Student: The target is a LuxR C-terminal-related transcriptional regulator from Streptomycetaceae.

Target sequence: MTAPDVLSPTDRRLLSLLVAGVSDKTIASQMQRSRRTLQRRIQRLMERSDAATRMQLAWHAARHGWL

Starting minibinder: NNEGTKGMTPEEIARDLDILLGYIEALVRVARQTTDPDTLRALAKQVRIAKSNFRKKYGGRFPSVLQAIDDAYEEIQRILAAV

The two are predicted to dock like this:
Amino acid sequence: MTAPDVLSPTDRRLLSLLVAGVSDKTIASQMQRSRRTLQRRIQRLMERSDAATRMQLAWHAARHGWL
Amino acid sequence: NNEGTKGMTPEEIARDLDILLGYIEALVRVARQTTDPDTLRALAKQVRIAKSNFRKKYGGRFPSVLQAIDDAYEEIQRILAAV
């Protein structure tokens, strides 16, 4: 077994909110982060999953234990 | 040829449907992990949007995929009713 690709608790919460369709503005407020910091974390999740879209990110998350 | 899939190869269609089904799975998984009614309503809304987009793109094609979308909506509504 390869080691699971593990998300931090912060990134798991971010991902759950993204999947639920919560706006970036609302996510930033709820997580008490700047929108710039939030978008950087989203970009890193997109890169780690090779996702071109947020739907592809959610697809990856469902298939790889990120949720 | 349906207008919503003009120019798509069979392989591109298969990938599009697989991504959609995985996305639908993600919505249900998040729904099963929360008791927040606002989040559950948002998730149900995302399924309705996905259904509308699917119907627009594929019409009556791929009824098993449409069924999977409808099943996801029903599951999220069941969870919402229980909170």
């Amino acid at each position: 077994m390869t080691a699971p690709d593990v998300l931090s608790p912060t990134d798991r919460r971010l991902l759950s909110l993204l999947v639920a369709g919560v706006s970036d503005k609302t996510i930033a407020s709820q997580m008490q982060r700047s929108r710039r910091t939030l978008q950087r974390r989203i970009q890193r999740l997109m890169e780690r999953s090779d996702a071109a879209t947020r739907m592809q990110l959610a697809w990856h998350a469902a298939r790889h234990g990120w949720l | 040829n349906n207008e919503g899939t003009k120019g798509m190869t069979p392989e591109e269609i298969a990938r599009d449907l697989d991504i959609l089904l995985g996305y639908i799975e993600a919505l249900v998984r998040v729904a099963r992990q929360t008791t927040d009614p606002d989040t559950l309503r948002a998730l149900a809304k995302q399924v309705r949007i996905a259904k509308s987009n699917f119907r627009k793109k594929y019409g009556g094609r791929f009824p098993s995929v449409l069924q999977a979308i409808d099943d996801a909506y029903e599951e999220i509504q069941r969870i919402l009713a229980a909170v």

Tutor: All structures and outcomes here are computed predictions, not measurements.

Student: For the Y23F and E25P mutant, which way does binding move?

Tutor: Predicted binding deteriorates sharply. The binder's Tyr23 originally rests against target Met55 and Ala58, while its Glu25 forms a salt bridge with target Arg63. The mutant cannot be placed reliably. Proline removes the charge and probably disrupts helix 1, but the two edits' effects cannot be separated.

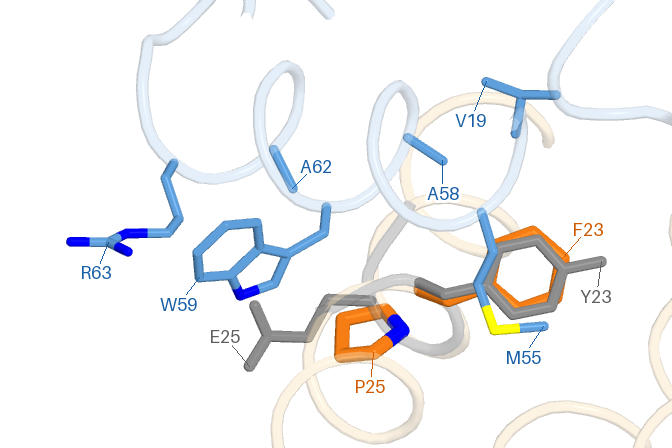
Y23F and E25P, with old side chains gray, new ones orange, and target residues including Met55, Ala58 and Arg63 blue. The close-ups each come from a single predicted structure, whose polar contacts are dashed; some don't hold up in repeat predictions, and the text doesn't count them.

Student: What's the likely effect of E74A?

Tutor: Likely no real change, so the starting design stays. Neither side chain at this helix 3 position keeps contact with the target, although binder Glu25 now meets target Ala62.

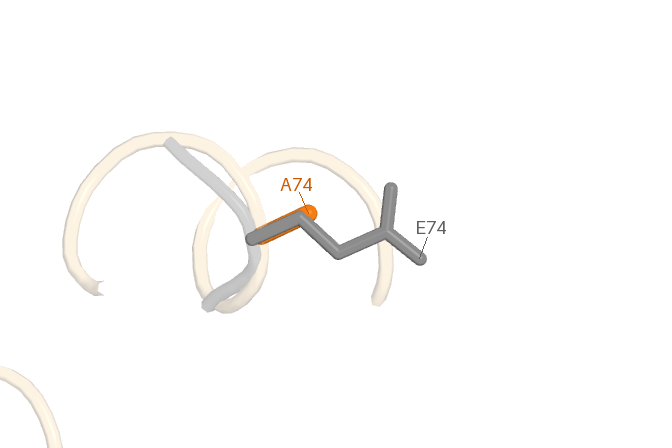
E74A, with no target residue close enough to draw.

Student: Does L20R improve binding?

Tutor: No, it's predicted to be roughly neutral. Leucine and arginine alike only graze target Met55 from helix 1, which may be why the charge is tolerated.

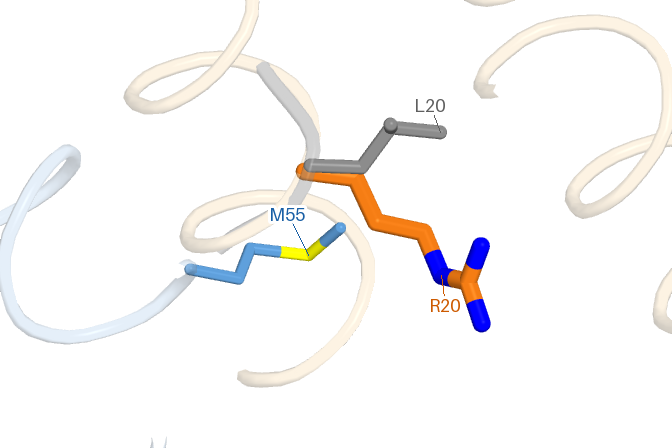
L20R beside target Met55.

Student: Is binding diminished in the F62H mutant?

Tutor: No, it is predicted to be enhanced, and F62H is carried forward. Neither residue at this binder loop position steadily touches the target, so the contacts don't explain the gain.

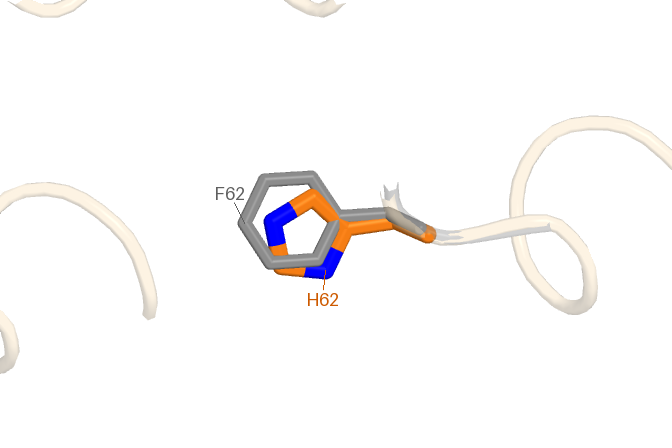
F62H, with no target residue near enough to show.

Student: How should D18I compare with the best design so far?

Tutor: Binding is likely much impaired. Asp18, on binder helix 1, hydrogen-bonds to target Trp59 and pairs with the positive charge of target Arg63. Isoleucine can do neither, which plausibly explains why no dependable bound arrangement emerges.

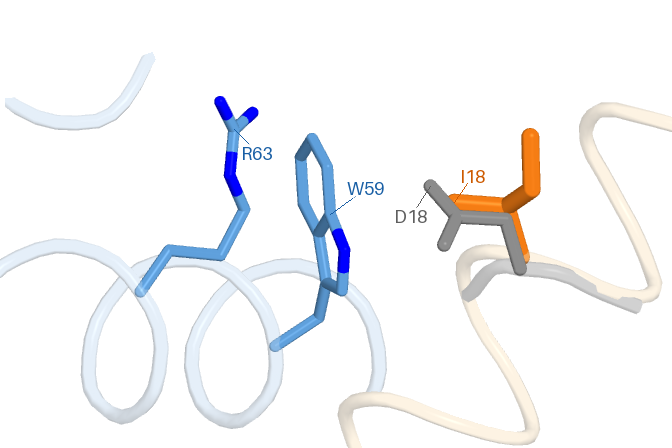
D18I beside target Trp59 and Arg63.

Student: In which direction does L43F shift binding?

Tutor: Steeply downward, in the prediction. Leu43, on binder helix 2, lies against target Val19 and Ala20, whereas the mutant's placement is uncertain. Phenylalanine is also hydrophobic, but its rigid ring may be too bulky here.

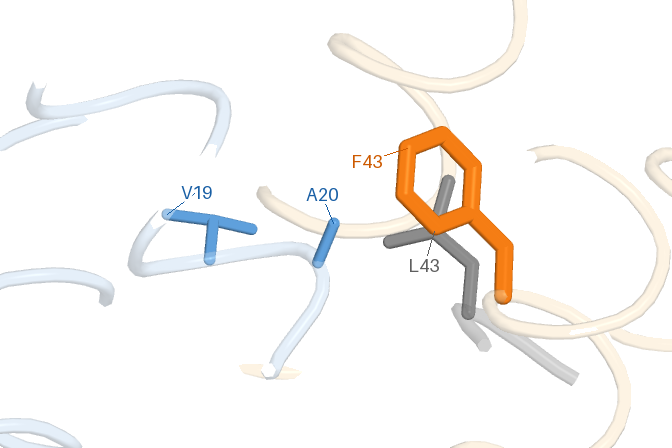
L43F beside target Val19 and Ala20.

Student: What should I expect from R15E with A42P?

Tutor: Likely a large loss in binding. Binder position 15 loses its faint touch on target Trp59, while position 42 still skims target Ala20. Such small contact changes explain little. Proline may distort helix 2, or the charge reversal on helix 1 may hurt.

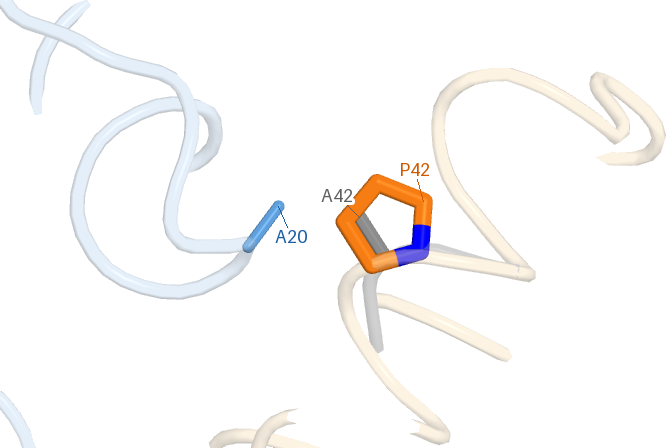
A42P beside target Ala20.

Student: Does A44L strengthen binding?

Tutor: No, the modelled effect is about neutral, and the edit isn't kept. Neither residue at this helix 2 position holds a target contact, so the added hydrophobic bulk apparently offers the interface nothing.

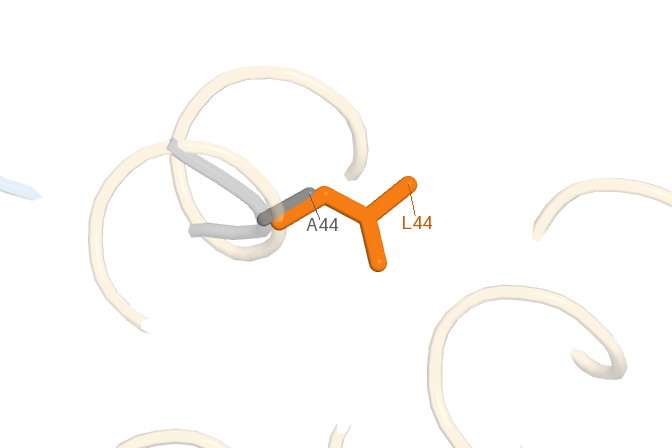
A44L, with no target residue within drawing distance.

Student: Do A26I and R29K together weaken binding?

Tutor: Yes, greatly, by prediction. On binder helix 1, Ala26 contacts target Ala58, and isoleucine also reaches target Val19, Ala61, Ala62 and Leu67. However, binder Arg29 hydrogen-bonds to the target's Ala62 backbone and leans on its Leu67, whereas lysine here only brushes Leu67. Binder Glu25 also loses its bridge to target Arg63, and binder Val30 parts from target Leu67. Isoleucine may crowd out its neighbours, though this pair cannot establish that.

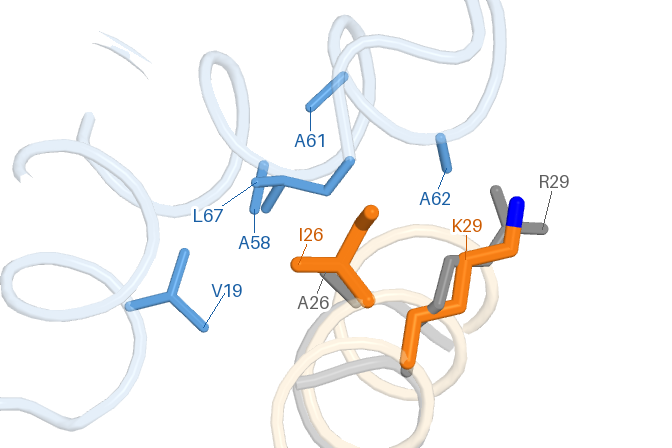
A26I and R29K among target Val19, Ala58, Ala61, Ala62 and Leu67.

Student: What's expected of I19V with E25D, relative to the best design so far?

Tutor: Binding is likely far weaker. Both edits shorten helix 1 side chains. Binder Ile19 covers target Met55, Gln56 and Trp59, but valine misses Trp59. Binder Asp25 still touches target Ala62 but lacks the bridge to Arg63. Binder Arg29 also trades its hydrogen bond to target Ala62 for simple packing. Reach seems to matter, at either position or both.

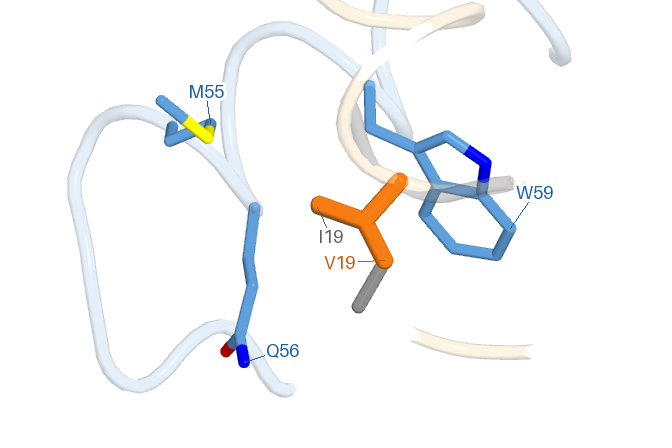
I19V beside target Met55, Gln56 and Trp59.

Student: Which way does binding go with D18E?

Tutor: Computed binding deteriorates. Glutamate rests against target Trp59 without aspartate's hydrogen bond or its salt bridge to target Arg63. Binder Glu25 loses its own Arg63 bridge, although binder Arg15 gains contact with Trp59. The charge is unchanged, so the extra carbon probably spoils the geometry.

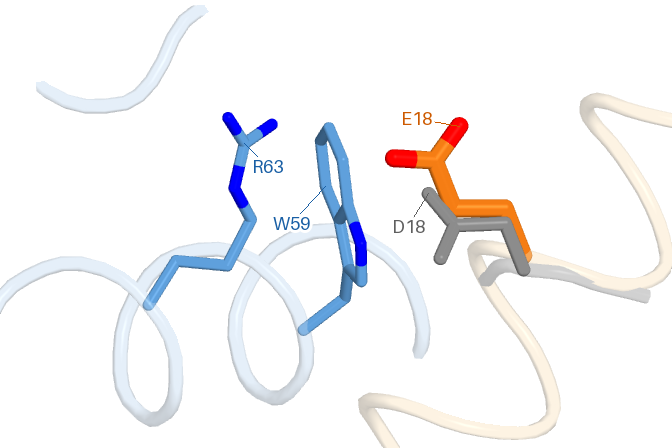
D18E next to target Trp59 and Arg63.

Student: What is D18W likely to do?

Tutor: Likely a large loss in binding. Tryptophan makes a hydrogen bond with target Trp59 through backbone atoms, but cannot form the salt bridge to Arg63. All three replacements suggest that this binder position needs a short, acidic side chain.

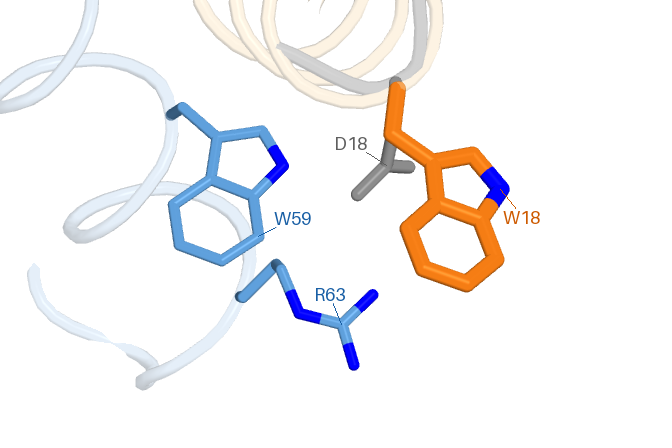
D18W near target Trp59 and Arg63.

Student: Does I19Q with G22V improve binding?

Tutor: No, predicted binding is much worse, with no convincing placement on the target. Glutamine puts a polar group where binder Ile19 meets target Met55, Gln56 and Trp59. Binder Gly22 lightly touches target Ala58, Trp59, Ala62 and Arg63, perhaps leaving no room for valine. Either edit could be responsible.

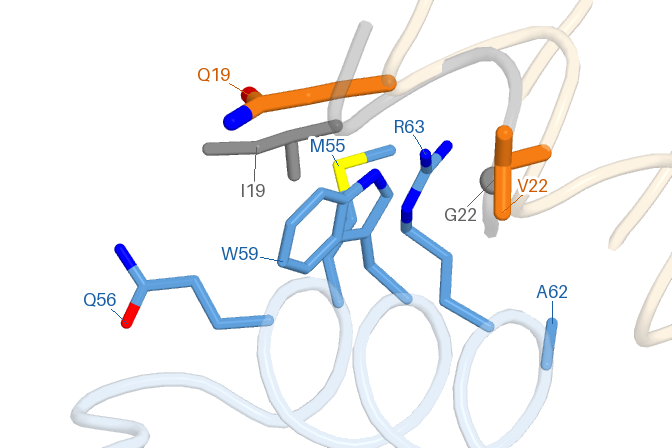
I19Q and G22V with target Met55, Gln56, Trp59, Ala62 and Arg63.

Student: Is binding reduced by V30F?

Tutor: Yes, it is predicted to fall severely. Val30, on binder helix 1, nestles against target Ser16, Val19 and Leu67. Phenylalanine keeps those and adds target Leu15, while binder Gln46 gains target Ala20. These contacts don't explain the loss, though the ring may strain the fit.

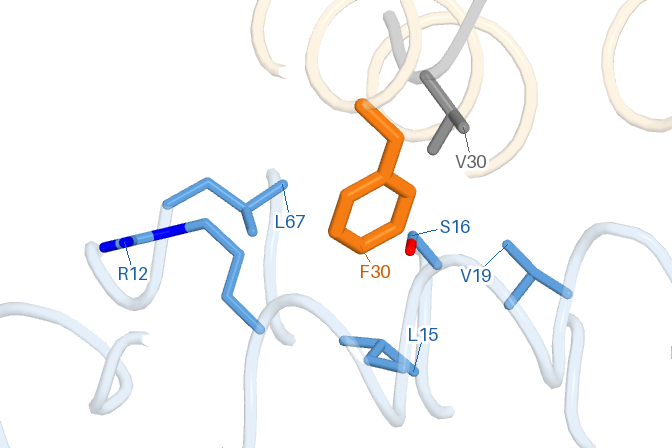
V30F among target Arg12, Leu15, Ser16, Val19 and Leu67.

Student: How should T39L fare against the best design so far?

Tutor: Binding is likely improved, and T39L joins F62H. Thr39, on binder helix 2, just grazes target Ala20, while leucine lightly touches target Leu17, Ala20 and Val22. A longer, nonpolar side chain plausibly suits this hydrophobic patch. Binder Arg29 and Gln46 also gain packing on target Ala62 and Ala20, respectively.

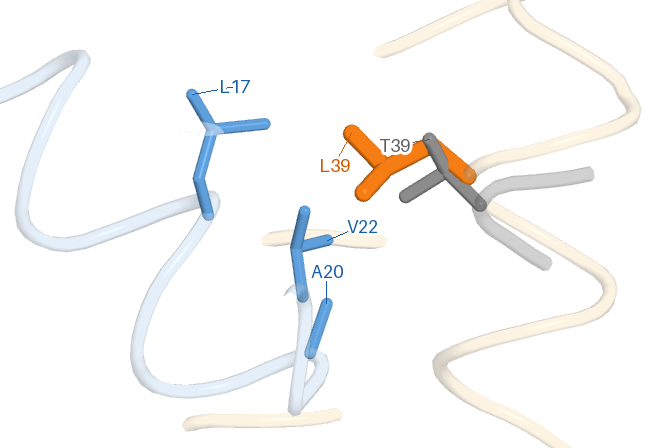
T39L beside target Leu17, Ala20 and Val22.

Student: For R29K with V47A, what is the direction of any change?

Tutor: Predicted binding improves, and both edits are kept. Binder Lys29 preserves arginine's hydrogen bond to the target's Ala62 backbone and its contacts with Ala62 and Leu67. Position 47, on binder helix 2, has no lasting target contact before or after. Binder Ala26 gains target Val19, and binder Glu25 shifts its packing from target Ala62 to Arg63. This mutant alone credits neither edit.

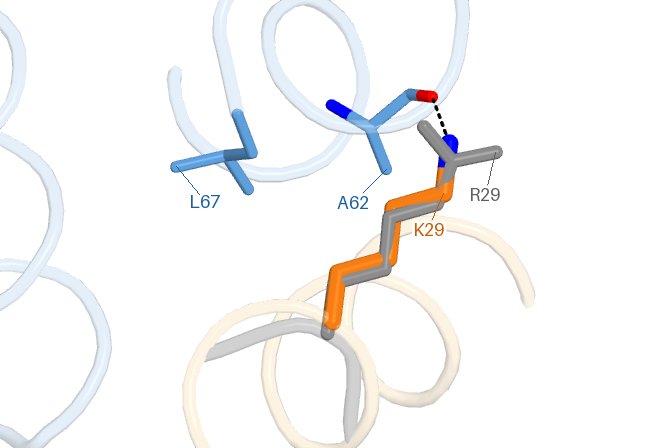
R29K beside target Ala62 and Leu67.

Student: What's the likely effect of going back with K29R?

Tutor: Likely no real change, so lysine stays. Arginine retains the hydrogen bond and the contact with target Leu67, while packing less on Ala62. Since the two are comparable, V47A probably accounts for the preceding gain, perhaps by altering how the binder's helices settle together.

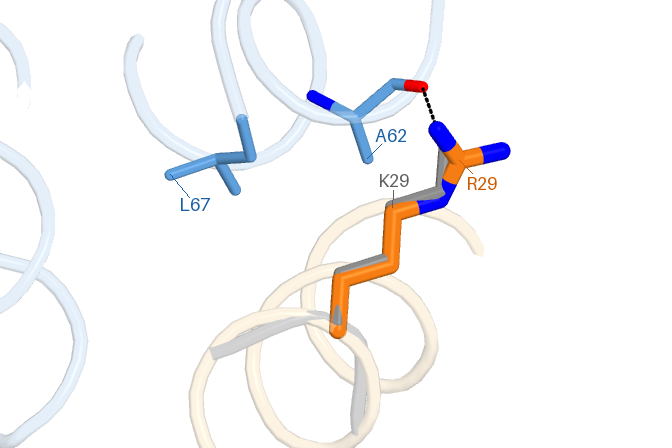
K29R next to target Ala62 and Leu67.

Student: Does A26V help binding?

Tutor: No, it is predicted to make binding worse. Valine adds target Ala62 to alanine's contacts with Val19 and Ala58, and nearby packing increases. However, binder Asp18 loses its backbone hydrogen bond with target Trp59, and binder Glu25 its bridge to target Arg63. That bridge also disappears in the mutant containing A26I, suggesting that bulk here displaces polar partners.

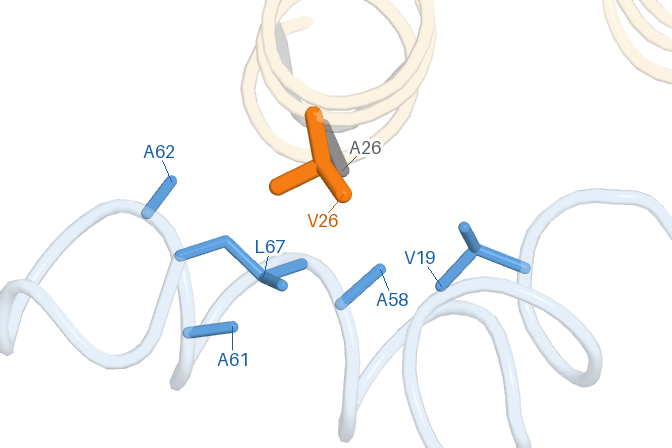
A26V among target Val19, Ala58, Ala61, Ala62 and Leu67.

Student: Is binding diminished with K29Q?

Tutor: No, it is expected to stay about the same, and lysine remains. Glutamine loses contact with target Leu67 but still touches Ala62 and hydrogen-bonds to its backbone. That bond may matter more than positive charge.

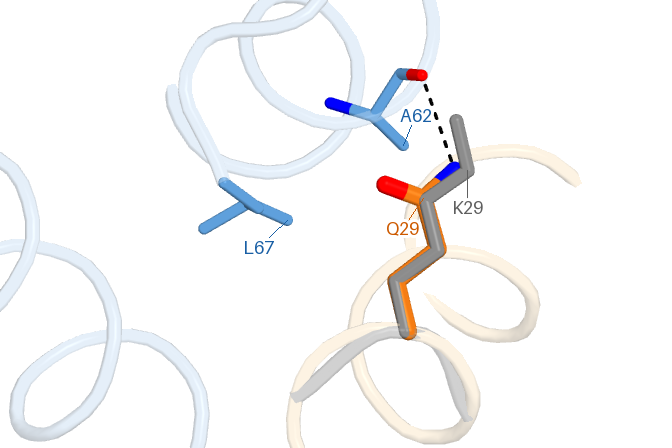
K29Q near target Ala62 and Leu67.

Student: Which design is best overall?

Tutor: The one carrying R29K, T39L, V47A and F62H. Its interface is confidently modelled, and its predicted binding is far better than the starting design's.

Final sequence: NNEGTKGMTPEEIARDLDILLGYIEALVKVARQTTDPDLLRALAKQARIAKSNFRKKYGGRHPSVLQAIDDAYEEIQRILAAV

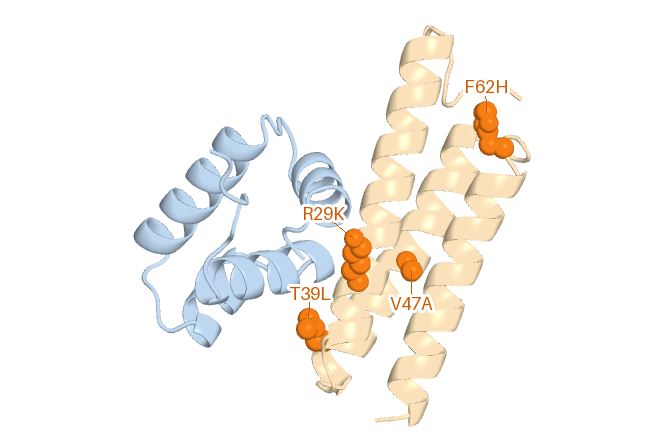
The final complex, with the target pale blue, the binder pale orange, and side chains differing from the start as orange spheres.

Student: What does this target want from a binder?

Tutor: The predictions favor precise polar contacts from binder helix 1: Asp18 to target Trp59 and Arg63, Glu25 to target Arg63, and lysine, arginine or glutamine at position 29 to the target's Ala62 backbone.

They also favor closely fitted hydrophobic packing. Binder Ile19 and Tyr23 cover target Met55, and Tyr23 also hydrogen-bonds to the backbone of target Val19, around which binder Ala26, Leu27, Val30 and Leu43 gather. Binder Leu39 and Gln46 extend the interface around target Ala20. Away from the target, binder His62 and probably Ala47 help, for unclear reasons.

The predictions argue against replacing binder Asp18 or enlarging positions 26, 30 and 43, even when that adds contacts. Less certainly, since the evidence comes from paired edits, they discourage prolines in the helices, bulk at 22, and shorter side chains at 19 and 25.